Designing a nanobody against SAT2

The starting design is a nanobody modelled against SAT2 from Flustrina, with its CDR3 loop at the centre of the interface and CDR1 and CDR2 adding contacts.

Target sequence: MEGFKIRKATKDDCSEILLMIKELAAFEEMPSDVVKISEETLIEDGFNSNPPFFHAAMADLDGVSVGYVVYYYCYSAFQGGQLLYLEDLYVKESYRGKGYGKKLLKYLMEEAMRQECVCMQWCVLNWNIKAIDFYKSLGAYDLTLKDNIHMYRLYQDTMKKLVA

Starting nanobody: QVQLQESGGGLVQAGGSLRLSCAASGRTDSIYGEAWFRQTPGKEREFVAAIDWEDDSTLYADSVKGRLTISRGNAKNTVSLQMNVLKPDDTAVYYCAANSGYFTPGKVYWGQGTQVTVSS

Predicted complex (target, then binder):
């Protein structure tokens, strides 16, 4: 794995992270309905805020960014502490099938252990056969299948109406 | 953006067959798979079948196992749903879906839907 490196992101990576967020969403333009974040918002939320709202790391190959992760910490009383939540894990199309996604995931497991997290948590589409098979091979616990948990969201307009 | 267009829906007698197609266009290089869902009035969308674009692995809902087959079509970025031994309960609008992102979800794109009606 010469030339391959995973490192924490800095403010200077935010333009590249944004480009990869758009690729992750399969998106060519930046209308607010699909990718709602800007480079400026990434800088403010991830690097100028205290505490930061998210953390990021870059995967580089020979000085070229080939992937990234975005993650943050949350709390689970049932698990007894802090957990690391994986929001995005992405590898550019031309660099797939080379194990880089697995290395990014391993990097996050190591980070979770350094921060004394009790677990790491993420989502996957329930029809993503290969990703689910991979996660099962790691021994990951499927909260939806085993515990019948549904994830819910209230959008801002709905919350505004309800609290008015 | 990814655009999805379904075709092949229609009216068929119980026990009959239909073949649905879904063509994807736009930024498809980030798409890892496609799925079919169906919806009857007043109910939530129901998962039917999925296919992984990398190796054509498939997944089926229990209600359709053995009767419906998802596969890659002959045209680039096309997925088909072969529907055999159709039952009145299969009557629904069938939607194609595509996902970007592999390890974590990117975005799910939806087609406009195609009506399948199975007469008793």
């Amino acid at each position: 794995m010469e030339g391959f490196k995973i490192r924490k992101a800095t403010k200077d990576d935010c333009s590249e992270i944004l480009l990869m967020i758009k690729e992750l969403a399969a998106f060519e333009e930046m209308p607010s309905d699909v990718v709602k974040i800007s480079e400026e918002t990434l800088i403010e939320d991830g690097f100028n805020s205290n505490p930061p709202f998210f953390h990021a790391a870059m995967a580089d190959l020979d000085g070229v960014s080939v992937g990234y992760v975005v993650y943050y910490y949350c709390y689970s009383a049932f698990q007894g502490g802090q957990l690391l939540y994986l929001e995005d894990l992405y590898v550019k199309e031309s660099y797939r099938g080379k194990g880089y996604g697995k290395k990014l995931l391993k990097y996050l497991m190591e980070e979770a252990m350094r921060q004394e997290c009790v677990c790491m948590q993420w989502c996957v589409l329930n029809w993503n056969i290969k990703a689910i098979d991979f996660y099962k091979s790691l021994g990951a616990y499927d909260l939806t299948l085993k515990d019948n948990i549904h994830m819910y969201r209230l959008y801002q307009d709905t919350m505004k109406k309800l609290v008015a | 953006q990814v655009q999805l267009q379904e075709s092949g829906g229609g009216l068929v007698q119980a026990g009959g067959s239909l073949r649905l197609s879904c063509a994807a266009s736009g930024r498809t290089d980030s798409i890892y798979g496609e799925a079919w869902f169906r919806q009857t009035p007043g109910k939530e969308r129901e998962f039917v079948a999925a296919i992984d674009w990398e190796d054509d692995s498939t997944l089926y809902a229990d209600s359709v196992k053995g009767r419906l087959t998802i596969s890659r079509g002959n045209a680039k970025n096309t997925v088909s749903l072969q529907m055999n031994v159709l039952k009145p309960d299969d009557t629904a609008v069938y939607y194609c879906a595509a996902n970007s992102g592999y390890f974590t979800p990117g975005k799910v794109y939806w087609g406009q839907g195609t009506q399948v009606t199975v007469s008793s």

Numbering is sequential along each chain, with no antibody scheme. Binder Ala35, Phe37, Phe47, Ala50, Asn99 and Val108 surround target Trp127. CDR3 also reaches target Leu86 to Leu89 and Cys123 to Leu125, while CDR1 meets target Glu93 and Arg96, and CDR2 meets target Ile129 and Lys130.

All structures and rankings here come from computation, with no affinity measured. Each mutant alters the reference, the best nanobody so far, which changes only where stated.

1. Q: What does Arg27→Glu + Phe103→Leu + Pro105→Leu do? A: It brings a large predicted loss, with no reliable pose. In the reference, Arg27 lies against target Glu23 and Glu28, Phe103 against target Leu89, Phe134 and Tyr135, and Pro105 against target Cys123 to Leu125. Charge repulsion and lost aromatic packing are both plausible causes.

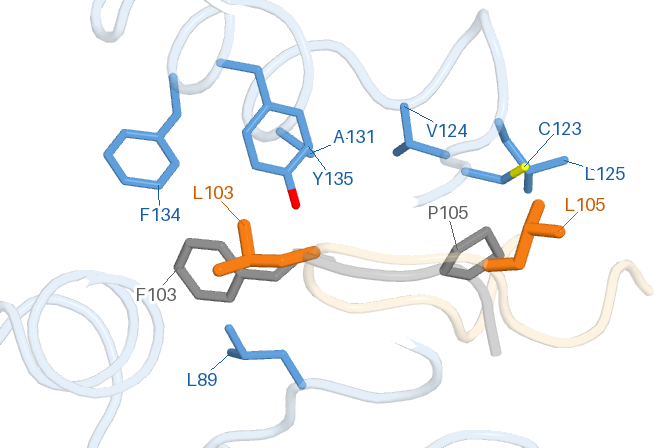
Phe103→Leu + Pro105→Leu near target Leu89, Val124 and Tyr135, with old side chains gray, new ones orange and target residues blue. Dashes in these pictures mark polar contacts in a single prediction; the discussion ignores those that don't recur across predictions.

2. Q: How does Arg27→Tyr + Ser57→Ala compare? A: It ranks about level and is not kept. Tyr27 still rests on target Ala26 to Glu28, though without arginine's hydrogen bond, and Ala57 only grazes target Ile129.

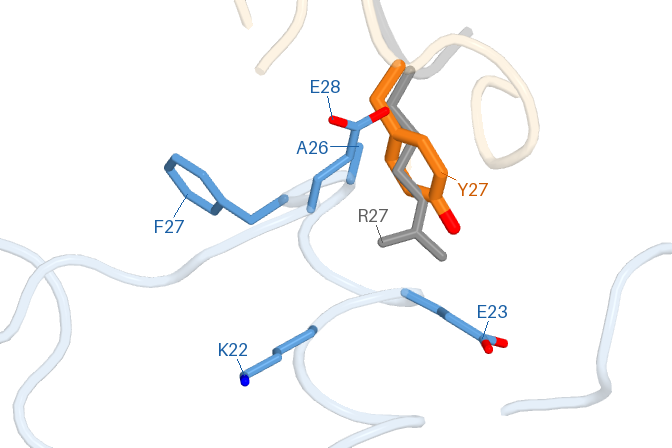
Arg27→Tyr beside target Ala26, Phe27 and Glu28.

3. Q: What follows from Gly101→Asn + Tyr102→Phe? A: A predicted gain makes this the reference. Where glycine offers little, Asn101 meets target Leu24 and hydrogen-bonds to target Leu89 and Asn128. Phe102 keeps the ring against target Lys130 and Ala131, suggesting that the hydroxyl is dispensable.

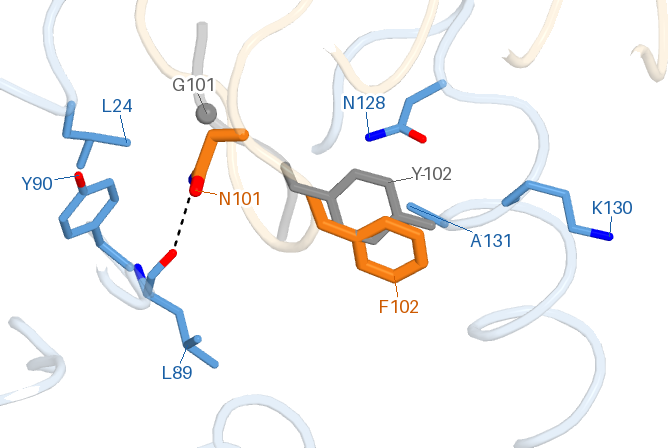
Gly101→Asn + Tyr102→Phe with target Leu24, Leu89, Asn128 and Lys130.

4. Q: How does Glu34→Asp + Asp52→Tyr + Gly106→Trp fare? A: It ranks far worse and cannot be placed confidently. Asp52 normally sits against target Lys130, while the other two positions hardly touch SAT2. The new rings may be too bulky.

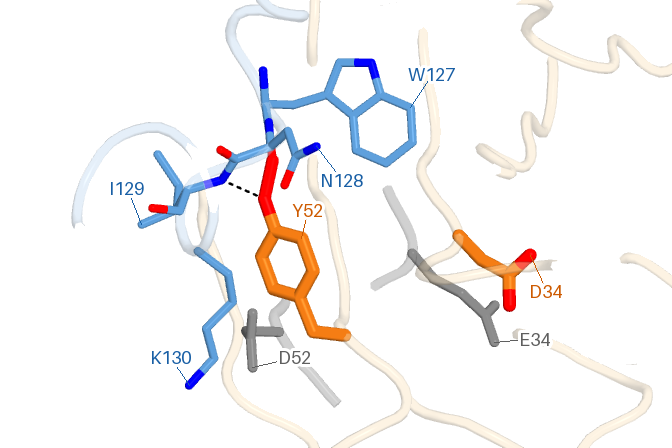
Glu34→Asp + Asp52→Tyr near target Trp127 to Lys130.

5. Q: And Asp29→Ser + Gly106→Ser? A: It ranks better and becomes the reference. Ser29 hydrogen-bonds to target Glu93, and Ser106 to target Asp88, where contact was previously marginal. Small neutral donors probably suit these acids, and removing Asp29 may ease repulsion.

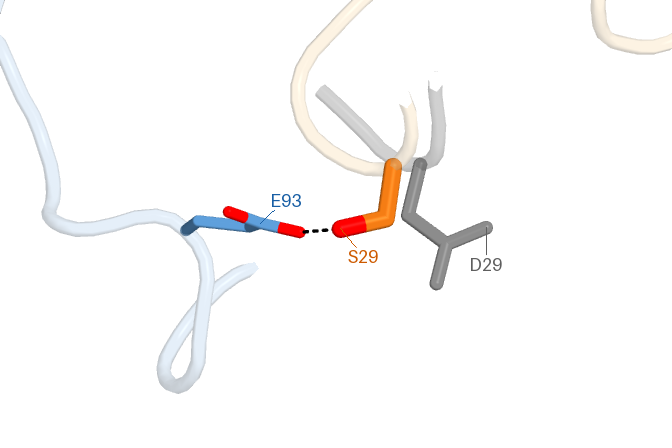
Asp29→Ser beside target Glu93.

6. Q: What happens with Asp52→Phe + Leu59→Tyr? A: The predicted loss is large, and no dependable pose emerges. Rings replace an acid beside target Lys130 and a leucine against target Ile129, possibly sacrificing charge attraction and crowding CDR2.

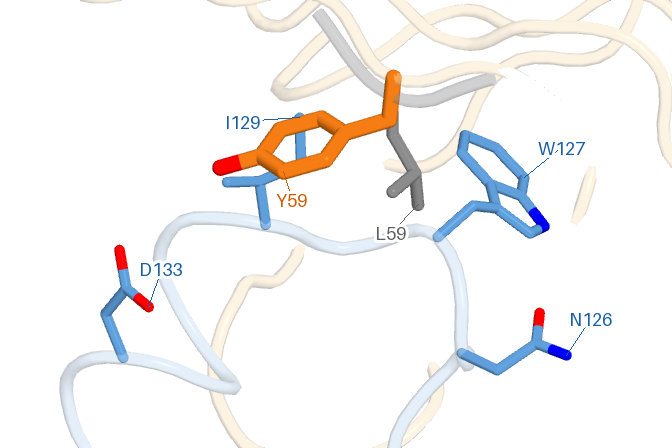
Leu59→Tyr, overlaid on the reference pose, near target Trp127 and Ile129.

7. Q: Where does Ile31→Gln + Ser100→Glu rank? A: It ranks far worse. Both new side chains merely brush target Arg96, and the backbone hydrogen bonds from binder Ser30 and Ser100 to that arginine disappear. An opposite charge nearby does not guarantee a salt bridge.

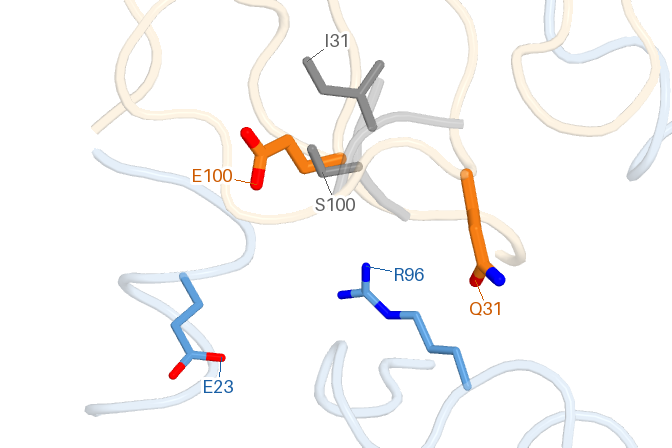
Ile31→Gln + Ser100→Glu near target Glu23 and Arg96.

8. Q: What about Asp52→Tyr + Ser100→Pro + Phe103→Tyr? A: A large predicted loss follows, with the pose uncertain. Proline may distort the backbone that bonds to target Arg96, and Tyr103 adds a hydroxyl where phenylalanine meets hydrophobic target Leu89. Losing Asp52 could matter too.

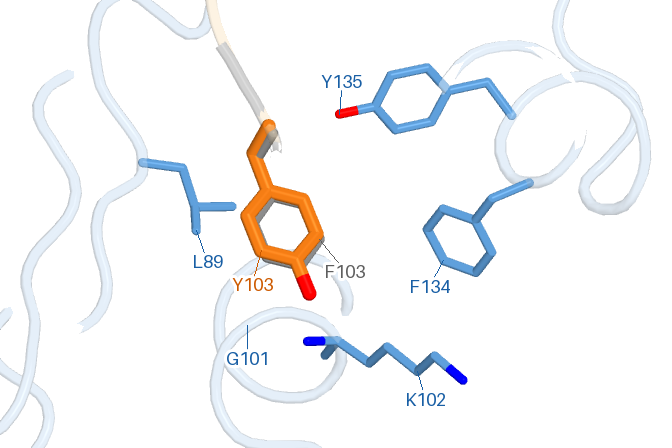
Phe103→Tyr among target Leu89, Phe134 and Tyr135.

9. Q: How does Ser30→Gln + Ser106→Asp perform? A: It ranks worse. Gln30 keeps the backbone bond to target Arg96 but loses the one to target Glu93. Asp106 replaces a hydrogen bond to target Asp88 with a like charge, which probably repels.

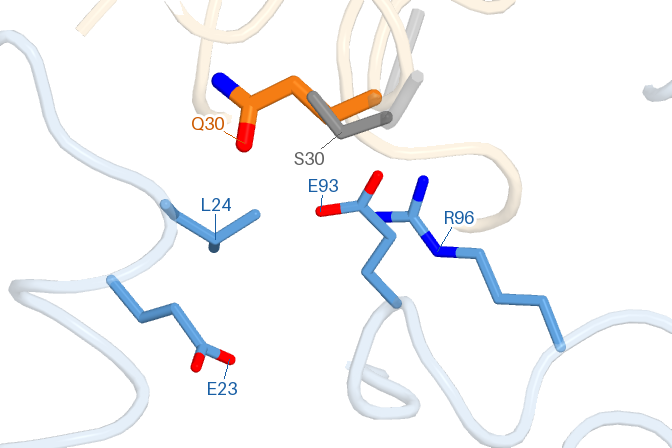
Ser30→Gln near target Glu93 and Arg96.

10. Q: What does Glu54→Ser + Ser57→Arg + Pro105→Ala do? A: It gives a predicted gain and is carried forward as the reference. Two marginal CDR2 positions now engage: Ser54 hydrogen-bonds to target Lys130, and Arg57 lies along target Ile129 and forms a salt bridge with target Asp133. Ala105 retains proline's packing and adds a backbone bond to target Cys123, plausibly through the NH that proline lacks. No single mutation can be credited.

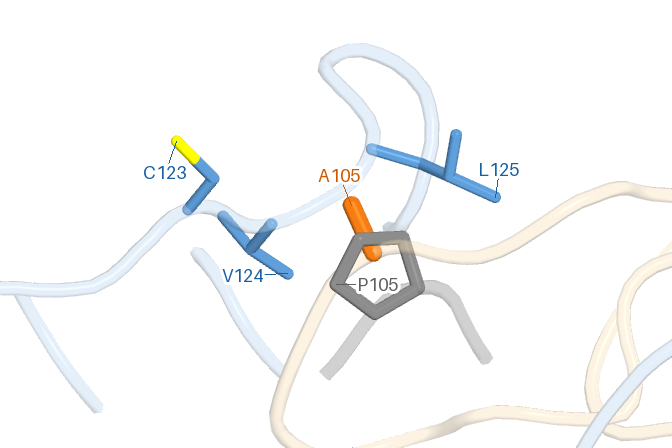
Pro105→Ala against target Cys123, Val124 and Leu125.

11. Q: How does Ser30→Val + Ser54→Asp + Arg57→Thr compare? A: It ranks far worse. Asp54 gains a salt bridge to target Lys130, but Thr57 loses the one to target Asp133, and Val30 gives up the backbone bond to target Arg96.

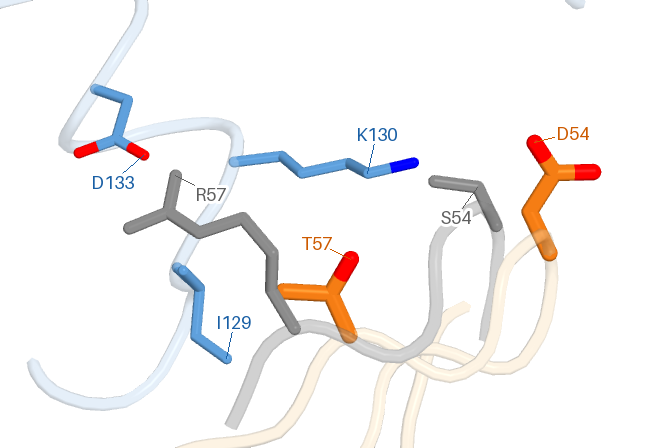
Ser54→Asp + Arg57→Thr beside target Ile129, Lys130 and Asp133.

12. Q: What comes of Arg27→Leu + Asn101→Lys? A: The result is a large predicted loss without a trustworthy pose. Leucine cannot keep Arg27's salt bridge to target Glu93, and lysine may be too long for Asn101's place against target Leu24.

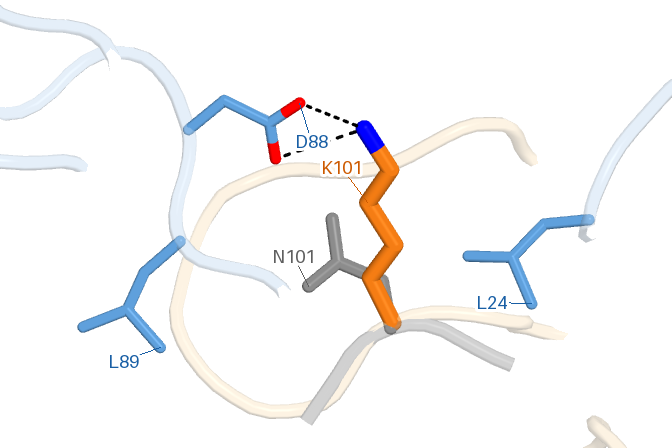
Asn101→Lys near target Leu24, Asp88 and Leu89.

13. Q: And Thr58→Tyr + Ala98→Gly? A: This mutant ranks far worse. Neither position makes much target contact before or after, so local contacts do not explain it. Elsewhere, bonds to target Ala26, Glu93 and Arg96 vanish.

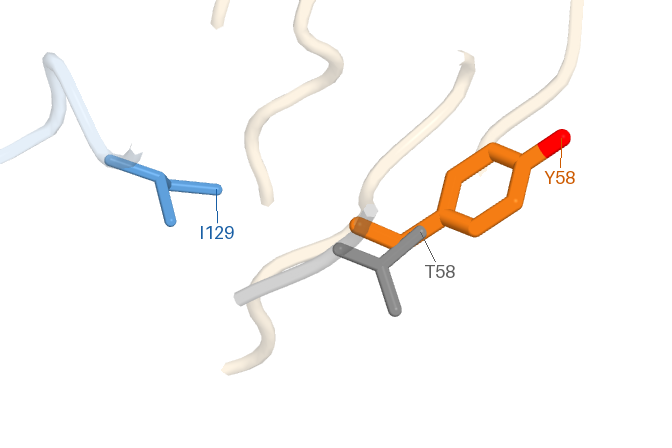
Thr58→Tyr near target Ile129.

14. Q: How does Ser30→Asn + Asp52→Gln + Tyr109→Trp fare? A: The predicted loss is large. Asn30 still bonds to target Arg96, and position 52 stays peripheral, while Trp109 shifts from target Ala26 to target Ala25 and Phe27. Binder Arg27, Ser54 and Lys107 lose polar links, suggesting a disturbed fit.

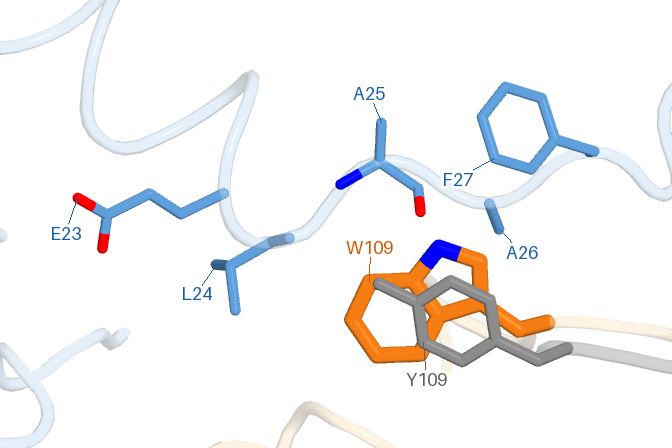
Tyr109→Trp beside target Ala25, Ala26 and Phe27.

15. Q: Where does Gly33→Leu + Glu34→Gln + Thr58→Met rank? A: It ranks far worse. Leu33 gains packing against target Trp127 and Asn128, but binder Asn99 and Asn101 lose contacts with those residues, so leucine may displace them. Gln34 and Met58 make no lasting contact.

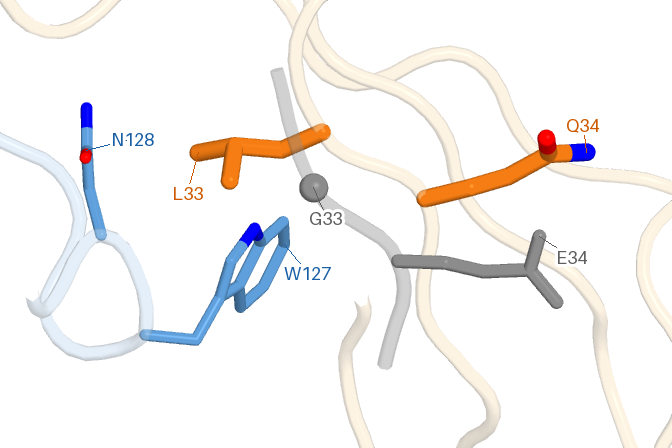
Gly33→Leu + Glu34→Gln near target Trp127 and Asn128.

16. Q: What happens with Arg57→Ser + Lys107→Gly? A: It shows a predicted loss. Ser57 still meets target Ile129 but cannot form the salt bridge to target Asp133. Gly107 loses the backbone bond to target Ala26, perhaps because glycine loosens the loop.

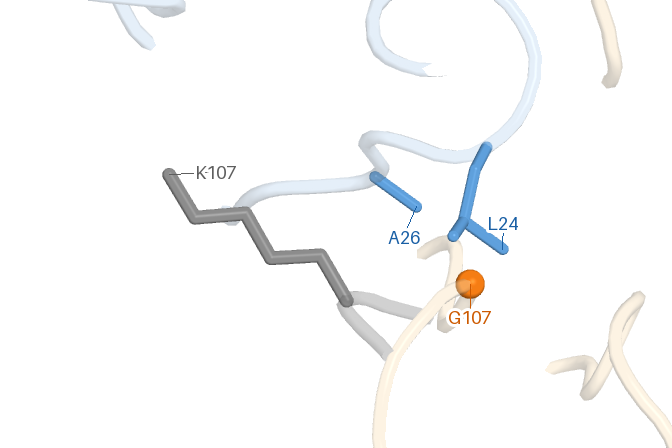
Lys107→Gly near target Leu24 and Ala26, with the reference overlaid on the mutant's pose.

17. Q: What about Thr104→Leu + Val108→Pro + Tyr109→Phe? A: It ranks far worse. Leu104 packs more widely but loses threonine's hydrogen bond to the backbone of target Glu87. Pro108 leaves target Leu125, while Phe109 stays against target Ala26. Extra packing apparently does not compensate.

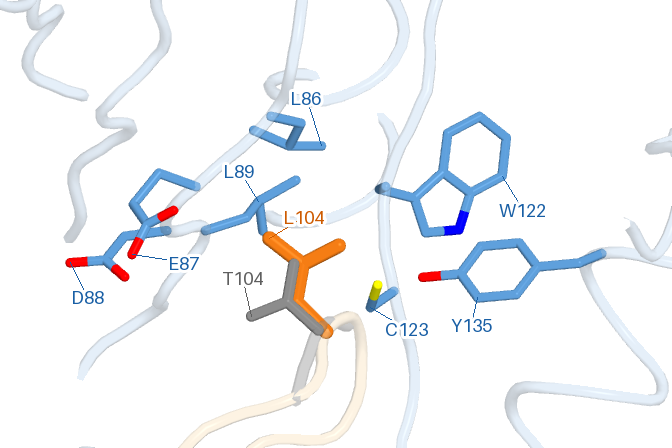
Thr104→Leu among target Leu86 to Leu89 and Trp122.

18. Q: How does Ser30→Asn + Glu34→Trp perform? A: It brings a large predicted loss. Asn30 keeps a link to target Arg96 and adds one to target Glu23, while Trp34, like glutamate, only skims target Trp127. Binder Lys107 loses its bond to target Ala26, but the contacts hardly explain so large a drop.

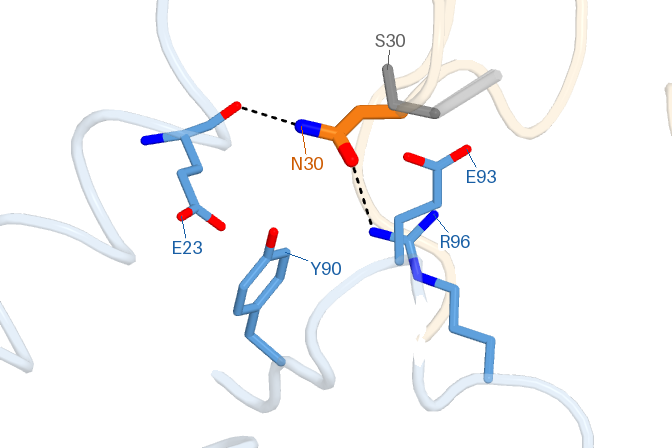
Ser30→Asn near target Glu23, Glu93 and Arg96.

The best design overall is mutant 10, which also carries the mutations of mutants 3 and 5. It ranks far better than the start, with a confidently predicted interface.

Final nanobody: QVQLQESGGGLVQAGGSLRLSCAASGRTSSIYGEAWFRQTPGKEREFVAAIDWSDDRTLYADSVKGRLTISRGNAKNTVSLQMNVLKPDDTAVYYCAANSNFFTASKVYWGQGTQVTVSS

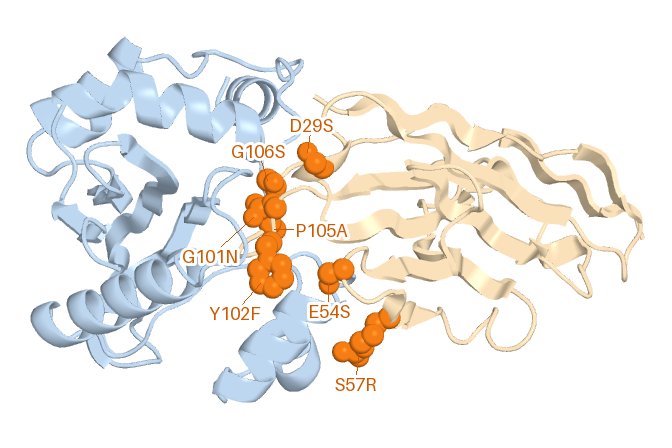
The final complex, with SAT2 pale blue, the nanobody pale orange and side chains that differ from the start as orange spheres.

The predictions favor a binder that cradles target Trp127 with nonpolar side chains and fits CDR3 closely to SAT2. That loop uses phenylalanines at 102 and 103 and valine at 108 for packing, compact polar residues at 100, 101, 104 and 106, and backbone bonds from Ala105 and Lys107 to target Cys123 and Ala26. On the flanks, they favor binder Arg27 and Ser29 facing target Glu93, Ser30 and Tyr32 facing target Arg96, Ser54 facing target Lys130, and Arg57 facing target Asp133.

They disfavor acids at binder positions 100 and 106, rings at 52, larger residues at 30 and 33, and trading hydrogen bonds for bulk. Because every mutant combines mutations, each of these single-position preferences remains an inference.